# Refining a minibinder against the MnmE G domain

The target is the TrmE-type G domain of the probable tRNA modification GTPase MnmE from Cyanidium caldarium.

Target sequence: GTKVCIIGKPNVGKSSLLNAIAKRECSIVTNFPGTTRDIVSFETMLGNTLVRLYDTAGIRQSVDEIEKIGISKTELFVDECQIVFFVLDAIQGLSSEDSVIFNKLNLMNKNFVILINKIDKKVQRKIDEIYETLKCSNRRIIEVSAIKNIGLEKLNNCILDLSS

The starting design is a 76-residue minibinder: SPSEARLMRLVRRIFRVLGVPSSVAAELERAVRELVSKRMSEEDFRRRVEELAKGEDPRVAKLIFILVEIYKIFNN

Predicted structure:
């Protein structure tokens, strides 16, 4: 199936978002324990497309040596996926760390969609700043709340558009 | 395969950054390809990489093992 990565800075709700999608679709979650930290993934249907979603939030400390040779953890995992869910925080808005990830995704010419999570607790000025900064990227932006299960149904159409 | 090509590109970056001589690099690339194609067991692969990288930066073998492990997670 189509491999999808969920990426973003710490505490944007990546794991909550993955869990909310899994519950909605009755999915099987897989952990990969080993020499690296656990990577959570599951297979599910988003619309009529079979996908495998990966949460790449954590890697064992020993993998930091990869970054010392110029390979970011984001680059390492994103290269393996066809589609990226790039998660932002509706409370905190767009940070410099988010901008680094965004620029990396563009340089890698990846198919990605921007998910603004925590929309149930949004700070409207921060949302406006996200749209103002990213409006000319022509990337789809979807407002969601993992906790309140808001907006997740829109991911089906997003996957179809990016898969074609 | 696109995933194998990607793995080999990252492995070559290790060689470039850490200054691995081309003769050693070629043998290490061959070992990685043999593992990926299942012509070499994981145990034999680890031993071969450790032997080939013995005179090189200690990080060479370590980083190759990490990249191969990540490859397996996405291509199991």
């Amino acid at each position: 199936g189509t491999k999808v990565c969920i990426i973003g800075k710490p505490n944007v709700g990546k794991s909550s978002l993955l869990n909310a999608i899994a519950k909605r679709e009755c999915s099987i979650v897989t952990n990969f324990p080993g020499t690296t930290r656990d990577i959570v993934s599951f297979e599910t249907m988003l619309g009529n497309t079979l996908v495998r979603l990966y949460d790449t939030a954590g890697i064992r400390q020993s993998v930091d040596e990869i970054e010392k040779i110029g390979i970011s953890k984001t680059e390492l995992f994103v290269d393996e996926c066809q589609i990226v869910f790039f998660v932002l925080d509706a409370i905190q808005g767009l940070s410099s760390e988010d901008s680094v990830i965004f620029n990396k995704l563009n340089l890698m010419n990846k198919n990605f969609v921007i998910l603004i999570n925590k929309i149930d607790k949004k700070v409207q000025r921060k949302i406006d700043e996200i749209y103002e900064t990213l409006k000319c990227s022509n990337r789809r932006i979807i407002e969601v709340s993992a906790i309140k299960n808001i907006g997740l149904e829109k991911l089906n159409n997003c996957i179809l558009d990016l898969s074609s | 395969s696109p995933s194998e090509a990607r793995l080999m590109r990252l492995v070559r970056r290790i060689f470039r950054v850490l200054g691995v001589p081309s003769s050693v690099a070629a043998e290490l690339e061959r070992a990685v390809r043999e593992l990926v194609s299942k012509r070499m067991s994981e145990e034999d692969f680890r031993r071969r990489v450790e032997e080939l990288a013995k005179g090189e930066d200690p990080r060479v073998a370590k980083l190759i093992f990490i990249l191969v492990e990540i490859y397996k997670i996405f291509n199991n």

It rests on the target through helices 1 and 4. In helix 1, L10, I14 and V17 cover target I69 and I71, while R6 and R13 form salt bridges with target E80 and E75. Helix 4 lays a hydrophobic stripe from L63 to F74, whose ring sits among target Y54, F77, E80 and C81.

All structures and binding outcomes here are computational estimates, and none has been measured. Each candidate mutates the working design, the best binder so far, and is compared with it. Residues belong to the binder unless labelled as the target's.

1. V17Y+S37G. V17 touches target I69, while S37 in helix 2 has no steady target contact. Computed binding is about unchanged, and neither mutation is kept. Y17 still meets target I69 and adds a hydrogen bond to the backbone of target K68, but R13 loses its salt bridge, which may offset the gain.

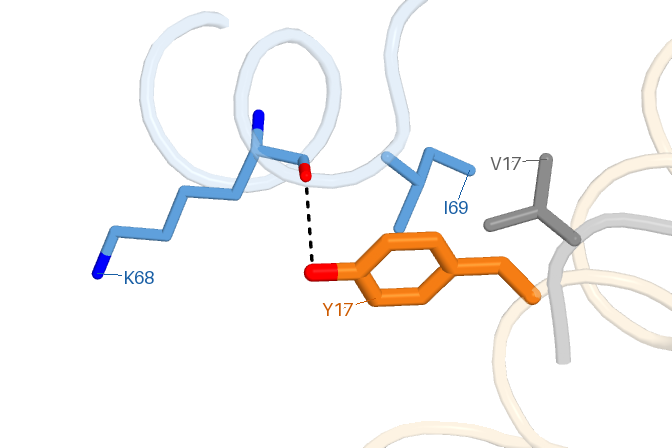
V17Y beside target K68 and I69, with the old side chain gray, the new one orange and target residues blue. Each close-up shows one of several predicted models, with close polar atoms joined by dashes; the text follows the consensus of the predictions, so the two can differ.

2. L18V+K62Y. L18 in helix 1 grazes target I69, and K62 in helix 4 forms a salt bridge with target E65. The candidate scores level with the working design and is set aside. V18 makes no lasting contact, and Y62 leans against target E65 without pairing charges, suggesting that this salt bridge is dispensable.

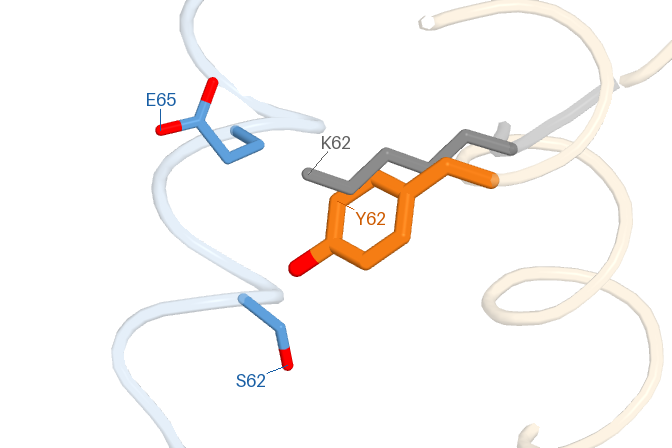
K62Y with target S62 and E65.

3. S3H+R59K. S3, early in helix 1, brushes target K3 and E80, while R59 in helix 4 has no regular partner. Predicted affinity is lower, so both are dropped. H3 hydrogen-bonds to target E80, and K59 pairs with target E65 as K62 lets go. The new bridge may merely replace the old, which leaves the decline unexplained.

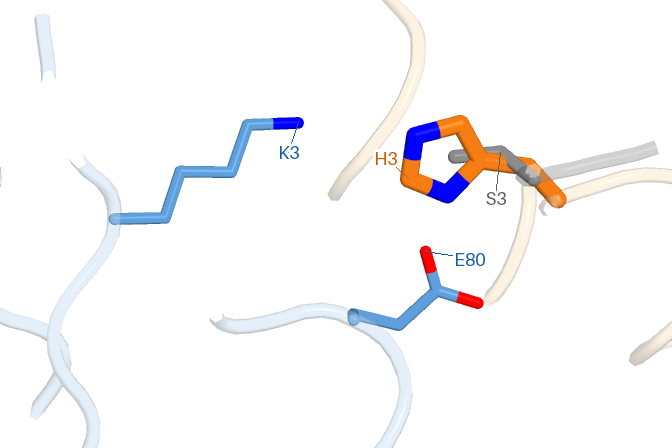
S3H with target K3 and E80.

4. V17A+F74L. V17 contacts target I69, and F74 nestles among target Y54, F77, E80 and C81. Computed binding holds about steady, and the starting design stays. A17 still reaches target I69, and L74 keeps its neighbours except target C81. Smaller hydrophobic side chains seem adequate in this combination.

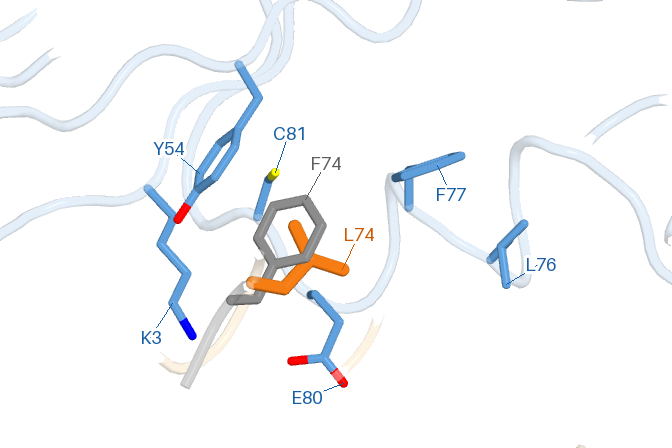
F74L among target K3, Y54, F77, E80 and C81.

5. K62R+N75D. In helix 4, K62 pairs with target E65 and N75 hydrogen-bonds to target K3. The pair is expected to make little difference and is not adopted. R62 preserves the positive charge and the bridge. D75 loses steady contact, so an acid near a lysine does not guarantee a salt bridge.

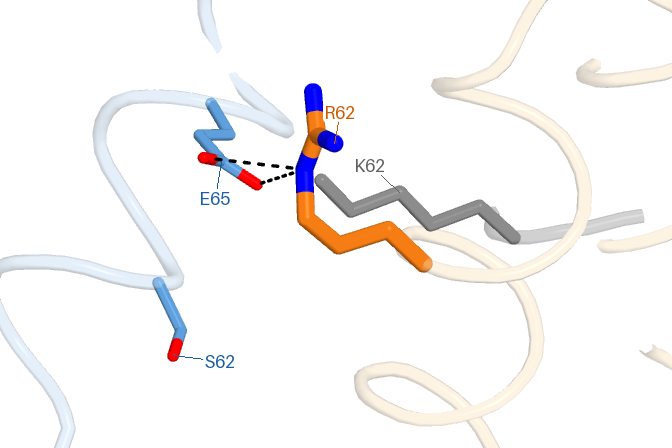
K62R with target S62 and E65.

6. V17A+E50R. V17 lies against target I69, while E50 in helix 3 makes no steady contact. This candidate is predicted to bind better and becomes the working design. A17 retains target I69, and R50 stays out of contact, so the contacts do not explain the gain. V17A brings no net improvement in candidate 4, so its accompanying mutation appears to matter.

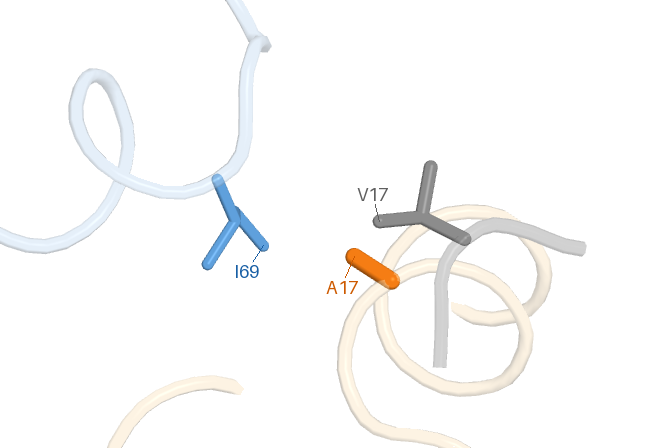
V17A beside target I69.

7. I66V+I73A. In helix 4, binder I66 touches target S62 and I66, and I73 now meets target I39 and Y54. Computed binding goes up sharply, and both mutations are carried forward. V66 keeps the same partners, while A73 sits against target F32 and I39. Less bulk may let the helix settle more comfortably, though this candidate cannot separate the two effects.

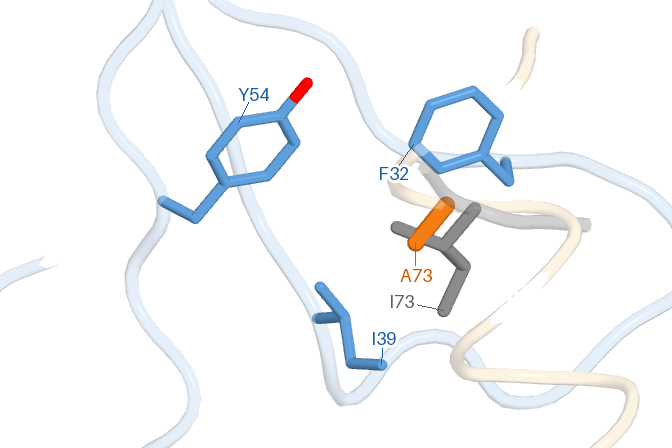
I73A with target F32, I39 and Y54.

8. S3N+F74Y. In the working design, S3 hydrogen-bonds to target E80, and F74 occupies the site around target Y54 and F77. Predicted affinity is far lower, and the pair is discarded. N3 loses the hydrogen bond, and Y74 no longer reaches target C81. The tyrosine hydroxyl may suit this largely hydrophobic site poorly, but either mutation could be responsible.

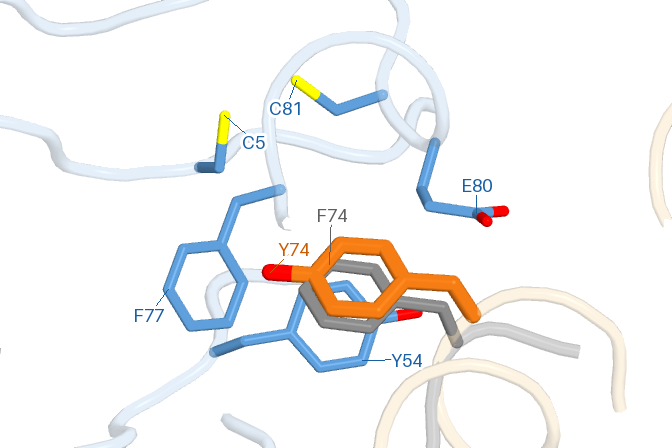
F74Y among target C5, Y54, F77, E80 and C81.

9. K72W+A73W. K72 in helix 4 skims target F32 and T35, and A73 contacts target F32 and I39. The candidate scores far below the working design and is rejected. W72 rests on target F32, while W73 extends its reach to target V40, S41, Y54, D55 and T56. More contact need not mean better fit, and these large rings probably crowd the interface.

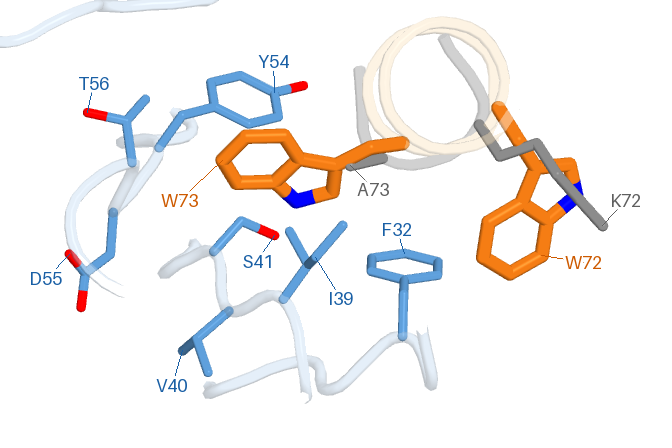
A73W and K72W with target F32, I39, V40, S41, Y54, D55 and T56.

10. I14V+F74L. I14 touches target I69, and F74 lies among target Y54, F77, E80 and C81. Computed binding falls steeply, so neither is kept. V14 retains its partner. L74 loses target C81 but gains a backbone hydrogen bond to target Y54. Because F74L is tolerated in candidate 4, the cost may come from shortening I14 or from the changed background.

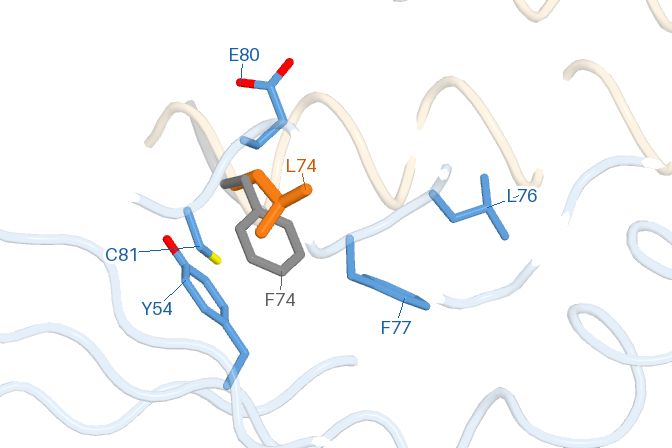
F74L with target Y54, L76, F77, E80 and C81.

11. V66I+E69R. V66 contacts target S62 and I66, while E69 in helix 4 hydrogen-bonds to target T35 and touches target T36. Predicted affinity is similar, and the working design stands. The restored isoleucine has the same neighbours, and R69 forms a salt bridge with target D38. Unless the two effects cancel, this hints that I73A matters more than I66V in candidate 7.

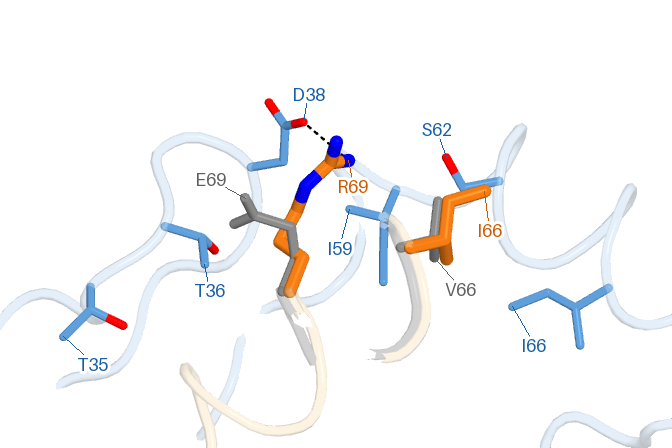
E69R and V66I with target T35, T36, D38, I59, S62 and I66.

12. S3Y+A73I. S3 hydrogen-bonds to target E80, and A73 sits by target F32 and I39. The pair is expected to hurt greatly and is dropped. Y3 touches target E80 without the hydrogen bond, while I73 adds target T35 and Y54. Crowding at position 73 would agree with candidates 7 and 9, although replacing S3 may also contribute.

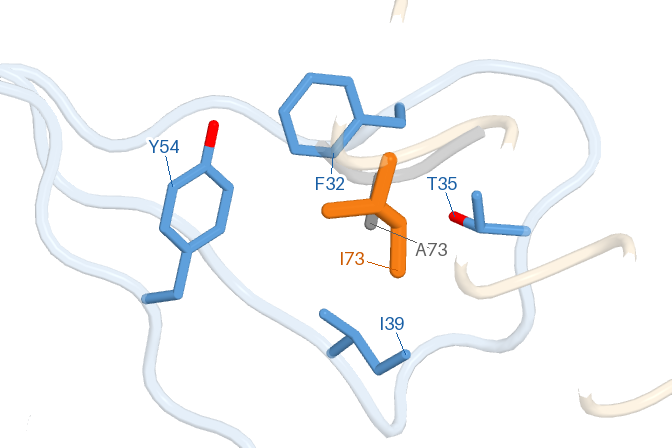
A73I with target F32, T35, I39 and Y54.

13. R6H+A17F. R6 bridges to target E80 and hydrogen-bonds to the backbone of target D79, while A17 meets target I69. Computed binding hardly moves, and neither is retained. H6 gives up the bridge but bonds to the backbone of target E75, perhaps compensating. F17 stays on target I69, which seems to accept neighbours of many sizes.

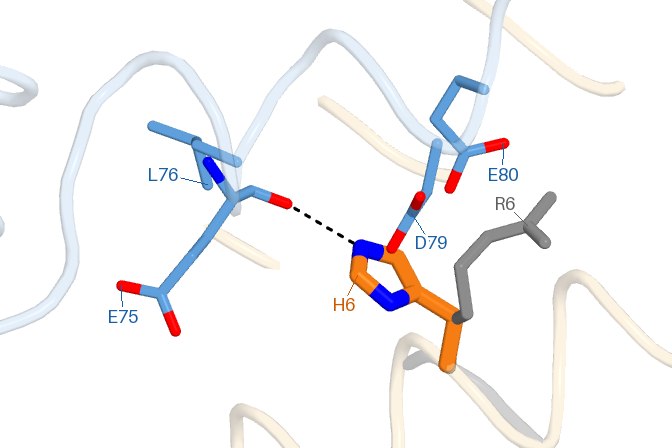
R6H with target E75, L76, D79 and E80.

14. R13V+F74I. R13 pairs with target E75, bonds to the backbone of target G70 and lies along target I71. F74 sits by target Y54 and F77. This candidate is predicted to bind much worse and is discarded. V13 keeps only target I71, and I74 loses target F77 and C81 while touching target K3. Both the missing polar links and the poorer hydrophobic fit are plausible causes.

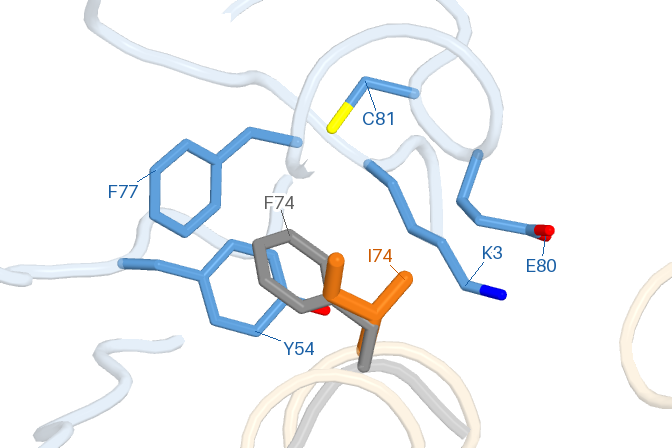
F74I among target K3, Y54, F77, E80 and C81.

15. F15L+K72S. F15 in helix 1 has no steady target contact, and K72 only grazes target F32 and T35. Predicted affinity is higher, and both mutations join the working design. S72 hydrogen-bonds to the backbone of target G34, suggesting that a short polar side chain suits this loop. L15 stays out of contact but may act indirectly, as I14 shifts to target I66 and I71 and L18 settles against target I69.

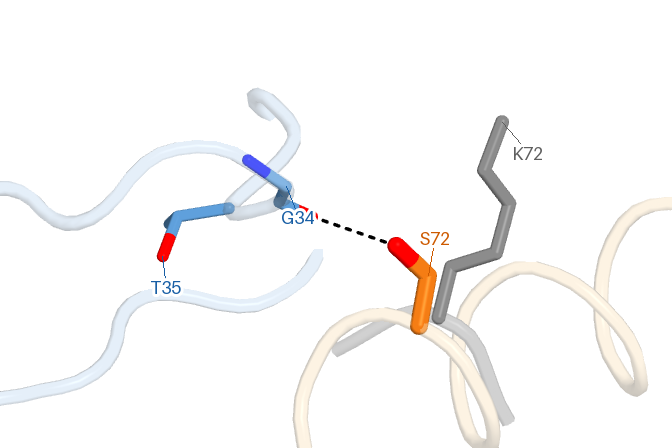
K72S beside target G34 and T35.

The best design overall is candidate 15, which carries F15L+V17A+E50R+I66V+K72S+I73A. It is predicted to bind far better than the start, with a confidently modelled interface.

Final sequence: SPSEARLMRLVRRILRALGVPSSVAAELERAVRELVSKRMSEEDFRRRVRELAKGEDPRVAKLIFVLVEIYSAFNN

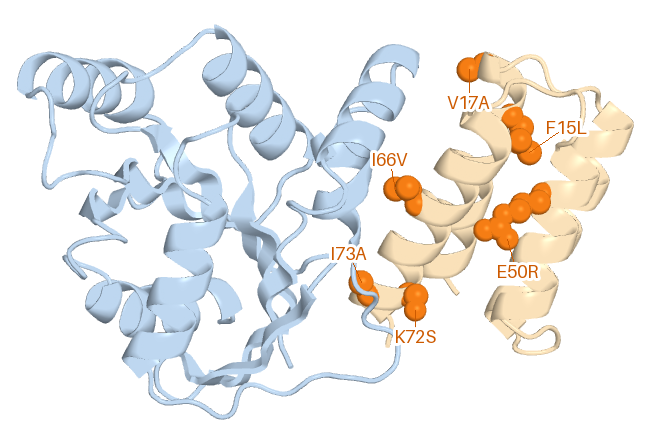
The final complex, with the target pale blue, the binder pale orange and side chains that differ from the start as orange spheres.

For this target, the predictions favor two helices with a hydrophobic centre and polar edges. On helix 1, L10, I14, A17 and L18 cover target I66, I69 and I71, while S3, R6 and R13 engage the acidic target residues E75 and E80. On helix 4, L63 and I70 extend the hydrophobic surface, A73 fits against target I39, and S72 bonds to the nearby target loop. F74 fills the site lined by target C5, Y54, F77 and C81.

The clearest predicted preference is for a small residue at position 73, with bulk there best avoided. Phenylalanine is the safest choice at 74, and replacing S3, R13 or I14 looks risky. Positions 6, 17, 62 and 66 appear more forgiving, and added salt bridges bring no reliable gain. Since all mutations come in pairs, each of these preferences remains an inference.